Interviewer: An arginine juts from a loop beside a largely hydrophobic patch on our target, a helix-turn-helix domain-containing protein from the Burkholderia cepacia complex.

The target sequence is: MVFLAHPEWPLRESVRHLKKTMRLTSAEMAKLAGVSTKTIQDIEQGRSDGTVQTMNRIFGMLGLKLGVVRQNG

The starting minibinder, 94 residues long, is: MSDKLFTFNVELKSGKKISKIRVAIAVLPEKKLLRINVLFEDGELLVFDYKNGKLKYFPQSYSSYSKYEENEKELIEIINELIKKVIEKLKKEQ

Computed backbone of the complex, before any changes:
């Protein structure tokens, strides 16, 4: 999964790639993540950064969550 | 029926070493299918659809296809077992 190899990407790009890779529509992703379709679309289009809770719900579909990592590996 | 997601952590034994995978099965009622995502620890993702009793694999890259080829028999067996569990859980929600 490409976004796991690119922690430097904005989370909106990682959300776009997760949706594409799981082969979901924005509406399907929203229902599975427990958020609104508008929330997903706003993140994808850069109108919102999303909350940590929202991002954890989205990436939680595959057992992933936001965390703190050391800079420069 | 509403959209639902079922997740399972499973071990694959078909390779040289045991691989831990996470299987996410999404119920997509409008499409009348289950979408199965299999995530390996190294980040490779395999995607399958289950519709009308048939399982279909969607290749996404050479590396994901290699994971599929290396583990095909065991993956198909595991996915079918998990689909059965998901169907049983959906029936119990009545």
């Amino acid at each position: 999964m490409v976004f796991l190899a690119h922690p430097e990407w904005p989370l909106r790009e990682s959300v776009r790639h997760l949706k594409k890779t799981m082969r979901l529509t924005s509406a399907e992703m929203a229902k599975l993540a427990g958020v609104s379709t508008k929330t997903i679309q706003d993140i994808e289009q850069g109108r919102s950064d999303g909350t940590v809770q929202t991002m954890n719900r989205i990436f939680g579909m595959l057992g992933l969550k936001l965390g703190v990592v050391r800079q420069n590996g | 029926m509403s959209d639902k997601l079922f997740t399972f952590n499973v071990e694959l034994k078909s390779g040289k070493k045991i691989s831990k995978i996470r299987v996410a099965i999404a119920v997509l009622p409008e499409k009348k299918l289950l979408r199965i995502n299999v995530l390996f620890e190294d980040g490779e993702l395999l995607v399958f659809d289950y519709k009308n009793g048939k399982l279909k694999y969607f290749p996404q890259s050479y590396s994901s296809y290699s994971k599929y080829e290396e583990n095909e028999k065991e993956l198909i067996e595991i996915i079918n077992e998990l689909i059965k569990k998901v169907i049983e859980k959906l029936k119990k929600e009545q």

How do they meet?

Designer: The binder lays its strands across target L32, M61, L62 and L64, while binder R35, V47 and F58 gather around that arginine, R23. All structures and binding changes here are computed predictions, unconfirmed by measurement. Each mutant is compared with the parent, meaning the best design so far.

Interviewer: Do the binder substitutions R22I, A26L and E44N reduce affinity for the target?

Designer: Yes, predicted affinity decreases, so the parent stays. On strand 2, binder L26 reaches beyond target L32 to M22 and L24, but I22 only grazes target L62, where arginine lay against L62 and G63. Binder position 44 remains marginal, and L5 slips from target M61 to L62. No single substitution can be blamed.

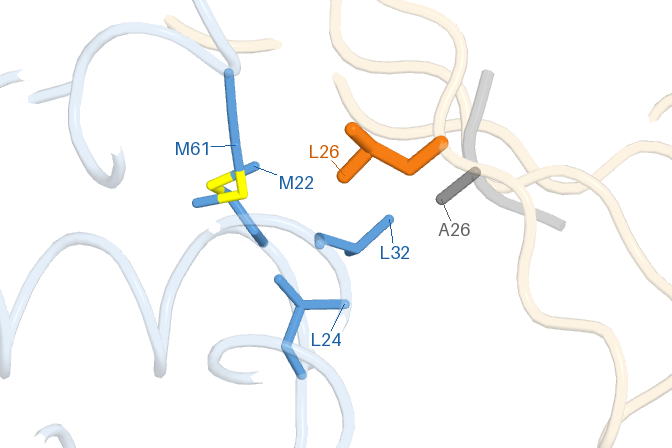
A26L, with the old side chain gray, the new one orange, and target M22, L24, L32 and M61 blue. Here and below, any dashes link polar atoms that lie close in one sampled model; a bond that most other predictions lack is treated as absent in the text.

Interviewer: If R22Y, G43M and F58Y were made, would binding suffer?

Designer: No, binding is predicted to improve, and this mutant becomes the parent. On strand 4, binder M43 trades glycine's backbone hydrogen bond with target M1 for packing against target L4 and L64. Both tyrosines keep their predecessors' partners. Extra hydrophobic burial is a plausible reason, though the substitutions share the credit.

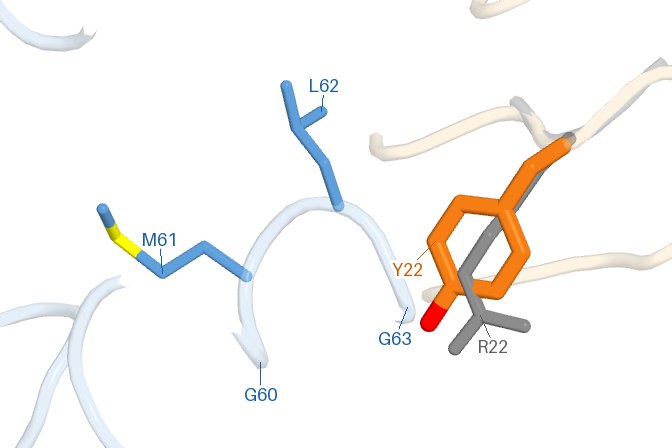
R22Y beside target G60, M61, L62 and G63.

Interviewer: Can you tell me whether Y58H, Q60N and Y65K improve or worsen binding?

Designer: Neither; the prediction looks neutral, and the parent stays. Binder H58 still rests on target R23, and position 65 lies off the interface. The shorter N60 loses glutamine's hydrogen bond to the backbone of target T21, so that bond seems dispensable here.

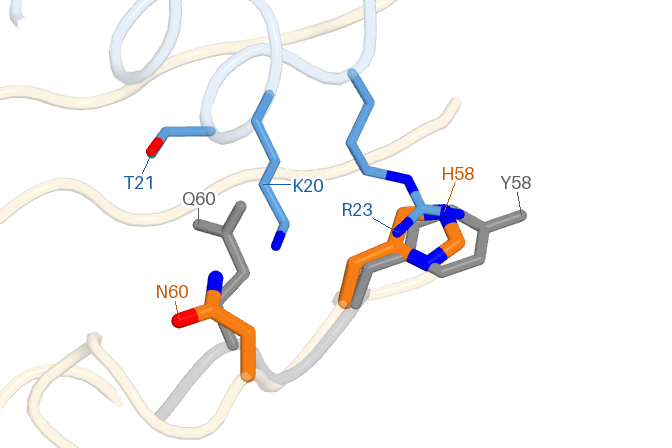
Q60N and Y58H with target K20, T21 and R23.

Interviewer: How do D3Y, Y22F and Q60N alter the way the binder recognises the target?

Designer: Predicted recognition worsens greatly. The binder shifts, its loop residue Y3 settling on target L32, G60 and M61, whereas aspartate met target K31. Binder F22 only brushes target L62, N60 lets go of target T21, and binder L5, L39 and M43 lose hydrophobic contacts. The new packing apparently cannot repay those losses.

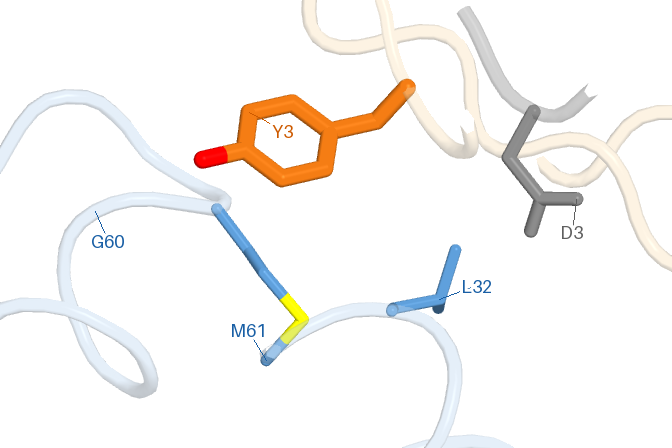
D3Y near target L32, G60 and M61, with the old binder laid onto the new pose.

Interviewer: Gain, loss or no change from A26L, R35Y and L39G?

Designer: A large predicted loss, with no reliable placement of the binder. In the parent, A26 sits against target L32, R35 hydrogen-bonds to the backbone of target R23, and L39 covers target F3 and L64. Glycine removes that cover and may weaken strand 3, while the other substitutions could disturb the fit.

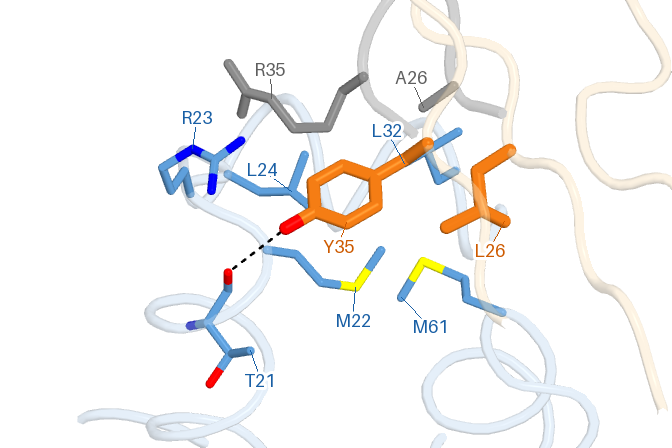
R35Y and A26L with target M22, R23, L24 and L32.

Interviewer: Do L5W, Y22F and A24S reduce affinity?

Designer: Yes, modelled affinity falls sharply. On strand 1, binder W5 keeps leucine's contact with target M61 and adds a hydrogen bond to the backbone of target L32. Binder S24 bonds to the backbone of target M61, which alanine hardly reached, and F22 retains tyrosine's partners. These contacts don't explain the drop.

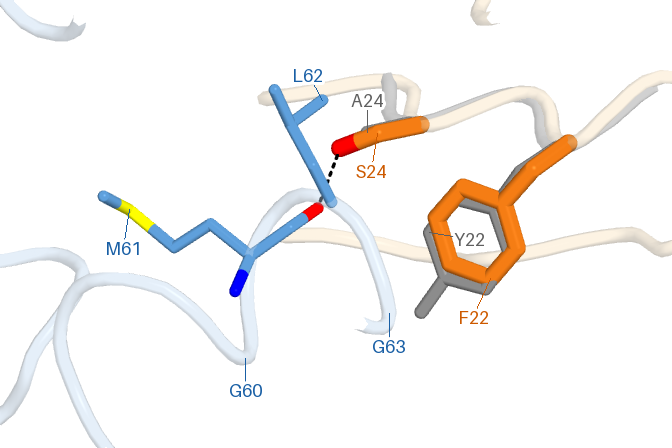
Y22F and A24S beside target G60, M61, L62 and G63.

Interviewer: If Y22F, N37I and V47I were made, would binding suffer?

Designer: Yes, it is expected to suffer badly. Binder I37 adds target L62 to its contact with target M22, I47 moves from target R23 to T21, and binder D49 pairs with R23. Meanwhile binder F22 disengages, L5 leaves target M61, and D3 and E30 leave target K31. One part of the sheet seems to gain at another's expense.

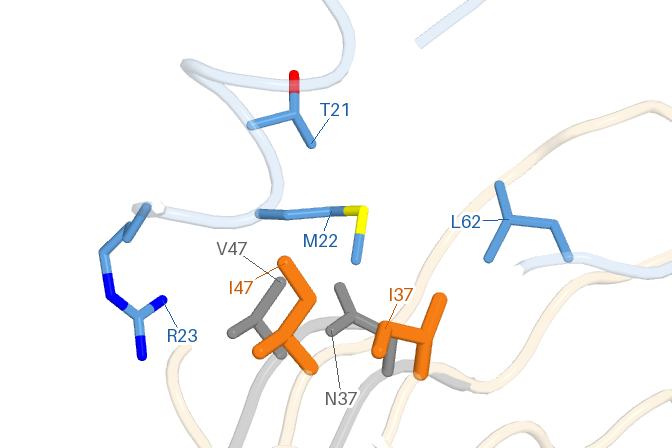
N37I and V47I with target T21, M22, R23 and L62.

Interviewer: Do D3S, L45K and V47I improve or worsen binding?

Designer: They worsen it severely in the prediction, and no dependable pose emerges. The parent's L45 nestles among target F3, T21, M22 and L62, so lysine would put a charge in mostly greasy surroundings. That is a likely cause, although the binder's contacts with target K31 and R23 may suffer too.

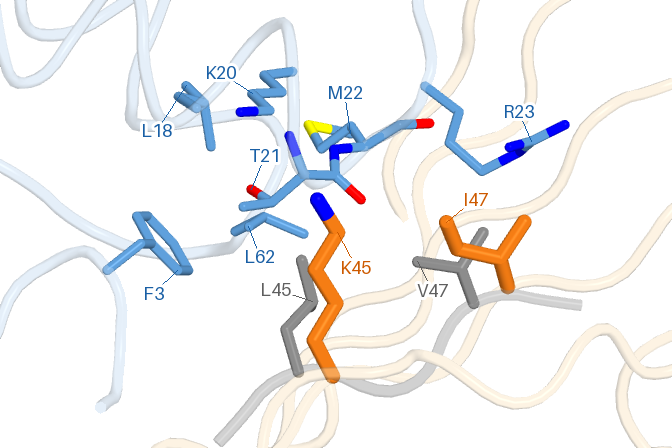
L45K and V47I laid onto the parent's pose, near target F3, T21, M22, R23 and L62.

Interviewer: How do D3R, K4M and A26Q alter recognition?

Designer: Computed recognition becomes far worse, with no trustworthy arrangement to inspect. Arginine replaces an aspartate beside target K31, possibly bringing like charges together. Glutamine puts a larger, polar group where alanine meets target L32. Binder K4 has little contact to lose.

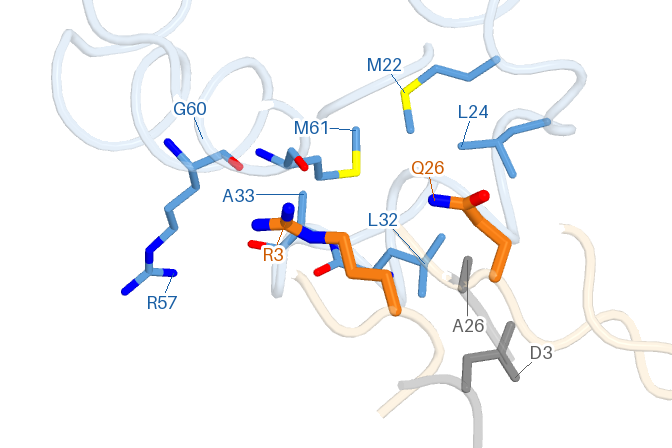
D3R and A26Q laid onto the parent's pose, near target L24, L32, R57 and M61.

Interviewer: Gain, loss or no change from N37I, M43G and S63K?

Designer: A predicted loss. Binder G43 only skims target V2 and L4, giving up methionine's packing, while position 63 is peripheral. Binder I37 picks up target L62, but Y22 loses it. Stripping away the side chain at 43 plausibly contributes.

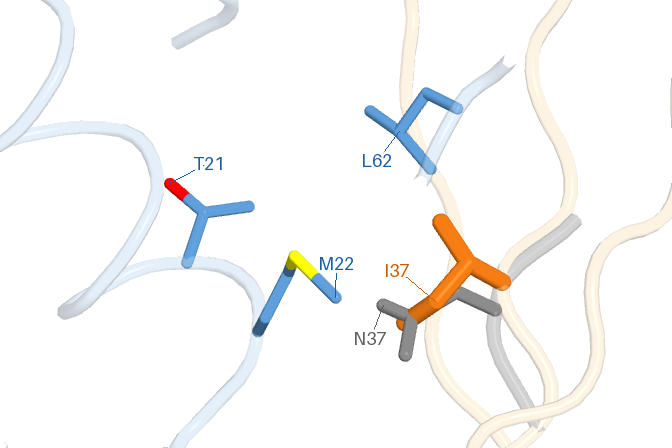
N37I with target T21, M22 and L62.

Interviewer: Do D3Y, K31R and Q60N reduce the binder's affinity?

Designer: Yes, predicted affinity drops steeply. Binder R31 preserves lysine's salt bridge to target E28, but the pose shifts. Binder Y3 leaves target K31 for G60 and M61, hydrogen-bonding to the G60 backbone. Binder Y22 loses target L62 and G63, and N60 scarcely reaches target T21. Pairing D3Y with Q60N again accompanies a displaced binder.

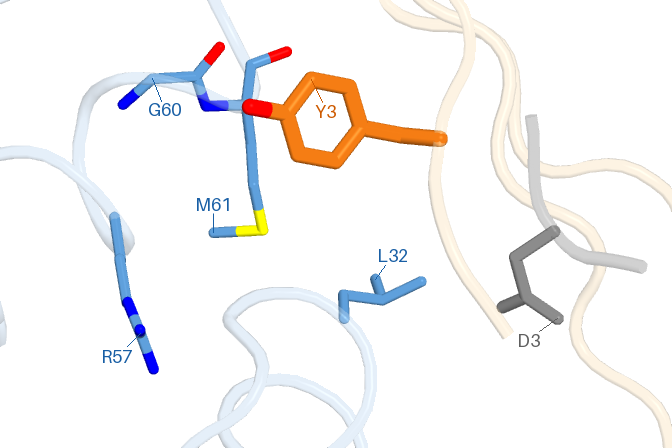
D3Y near target L32, R57, G60 and M61, with the old binder laid onto the new pose.

Interviewer: Would binding suffer with L5V, Y22P and K31E?

Designer: Yes, heavily, according to the prediction, which yields no credible pose. Each substitution offers a possible cause. Valine shortens the reach toward target M61, proline removes the ring against target L62 and suits a strand poorly, and glutamate faces target E28 with a like charge where lysine made a salt bridge.

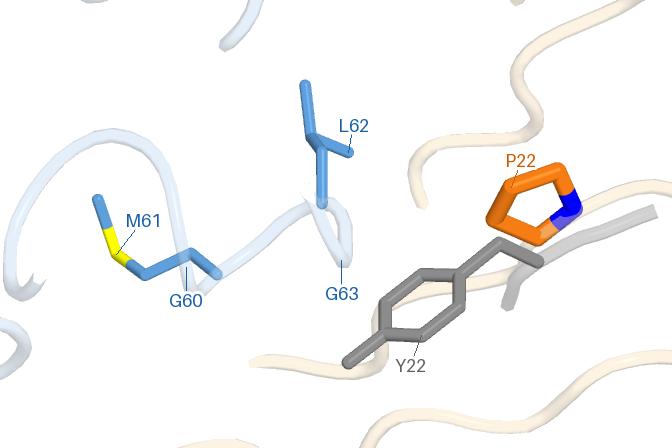
Y22P beside target G60, M61, L62 and G63.

Interviewer: Can you tell me whether D3E, D42E and M43K improve or worsen binding?

Designer: Neither; modelled binding holds steady, so the parent is kept. Binder E3 forms a salt bridge with target K31 as binder E30 loses its own. Binder K43 gives up target L64 but keeps target L4 and gains a backbone hydrogen bond with target M1. Binder E42 makes no lasting contact. The trades may cancel.

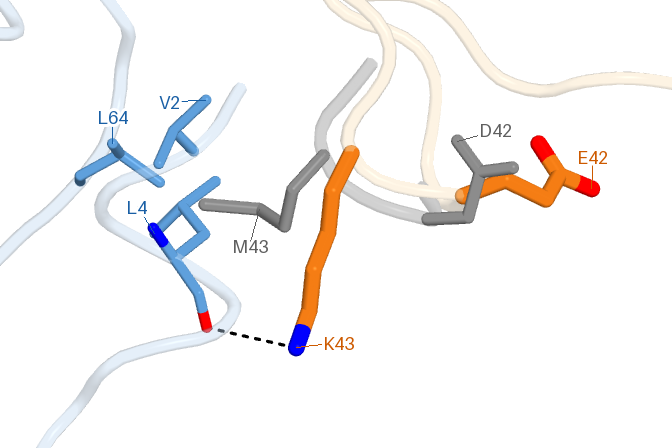
M43K and D42E with target V2, L4 and L64.

Interviewer: How do D3Y, K16G and Y22F alter recognition?

Designer: Predicted recognition improves, and this mutant becomes the parent. Here binder Y3 stays on target K31 and spreads onto target E28 and L32, while F22 holds target L62 and G63 without tyrosine's hydroxyl. Binder G16 is off the interface, and E30 loses its salt bridge. Broader packing may explain the gain, but D3Y and Y22F fare very differently alongside Q60N, so context matters.

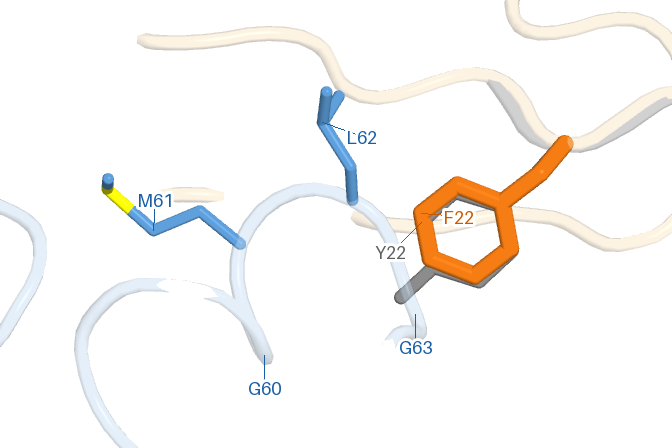
Y22F beside target G60, M61, L62 and G63.

Interviewer: Gain, loss or no change from K4M, F22M and L45Y?

Designer: A large computed loss. Methionine at binder position 22 keeps target L62 but not G63, and Y45 keeps target T21 but not L62. Binder L39 and M43 both come away from target L64, while position 4 stays marginal. The bulkier tyrosine may unsettle this hydrophobic cluster.

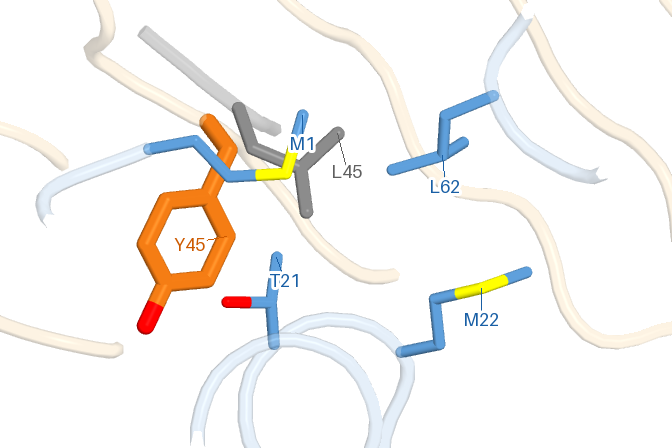
L45Y with target M1, T21, M22 and L62.

Interviewer: Do F22W, V27A and R35W reduce affinity?

Designer: Yes, expected affinity plunges, and the binder finds no convincing position. The parent's R35 hydrogen-bonds to the backbone of target M22 and R23 despite the nearby like charge, which tryptophan probably cannot reproduce. Binder W22 may also be too bulky, whereas V27 has little direct contact to lose.

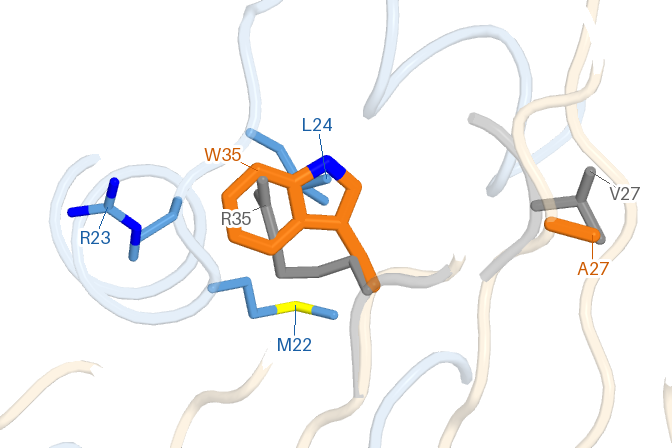
R35W and V27A laid onto the parent's pose, near target M22, R23 and L24.

Interviewer: If Y3D, F22R and M43G were made, would binding suffer?

Designer: Yes, it is predicted to suffer. These restore starting residues: binder D3 meets only target K31, and G43 swaps side-chain packing for its backbone bond to target M1. Binder R22 touches the same residues as phenylalanine. Together, the more hydrophobic trio seems to suit this surface better.

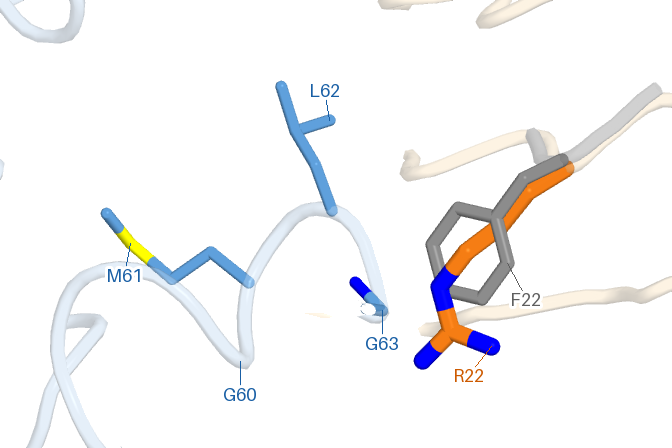
F22R beside target G60, M61, L62 and G63.

Interviewer: Do F22I, V27T and Y58T improve or worsen binding?

Designer: They worsen predicted binding greatly. Binder I22 loses target G63 and hardly reaches L62, while T58 keeps target R23 and T27 remains peripheral. Binder Y3 swings from target E28 and K31 to G60 and M61, and L5 slides onto target L62. Both I22 mutants lose packing here, suggesting that its branched shape fits poorly.

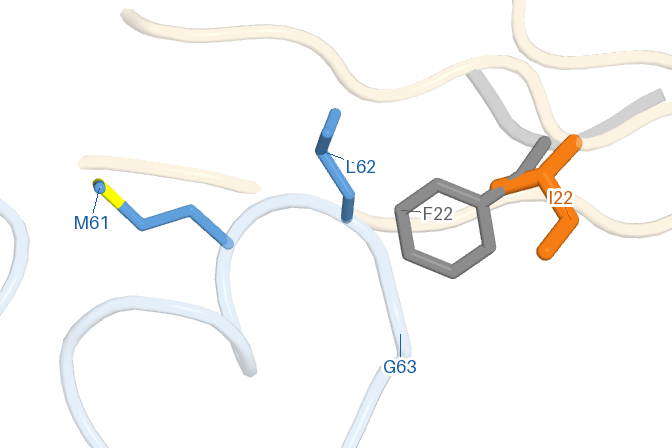
F22I beside target M61, L62 and G63.

Interviewer: Which design comes out best overall?

Designer: The one carrying D3Y, K16G, R22F, G43M and F58Y relative to the start. It is predicted to bind better than the starting design, with a confidently modelled interface.

Its sequence is: MSYKLFTFNVELKSGGKISKIFVAIAVLPEKKLLRINVLFEDMELLVFDYKNGKLKYYPQSYSSYSKYEENEKELIEIINELIKKVIEKLKKEQ

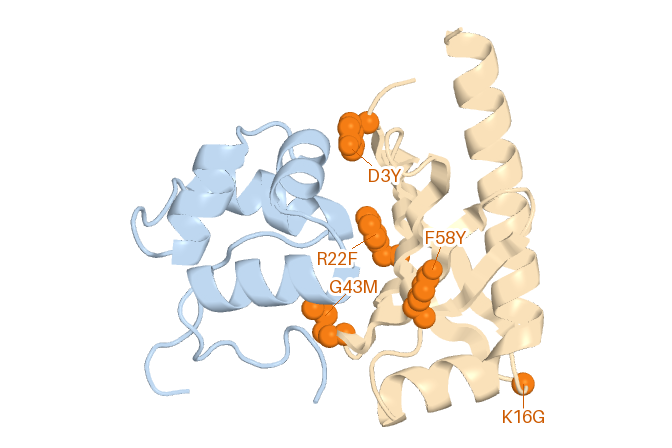
The whole final complex, with the target pale blue, the binder pale orange, and side chains that differ from the start as orange spheres.

Interviewer: What does this target want from a binder?

Designer: The predictions favor a hydrophobic sheet face with polar anchors, though substitutions come in groups, so individual preferences are inferences. They favor phenylalanine or tyrosine at binder 22 against target L62 and G63, a long side chain at 43 reaching target L4, and tyrosine at 3 provided it lies on target E28, K31 and L32. Binder leucines 5, 28, 39 and 45 cover target M61, L24, L64 and L62 respectively, with a small A26 against target L32.

The favored anchors are binder R35 on the backbone of target M22 and R23, a positive residue at binder 31 facing target E28, and binder Q60 on target T21, especially when Y3 is present. A ring at binder 58 rests on target R23. The predictions discourage isoleucine or proline at binder 22, larger residues at 26, aromatics at 35, glycine at 39 or 43, lysine or tyrosine at 45, and new contacts that pull the sheet off its existing ones.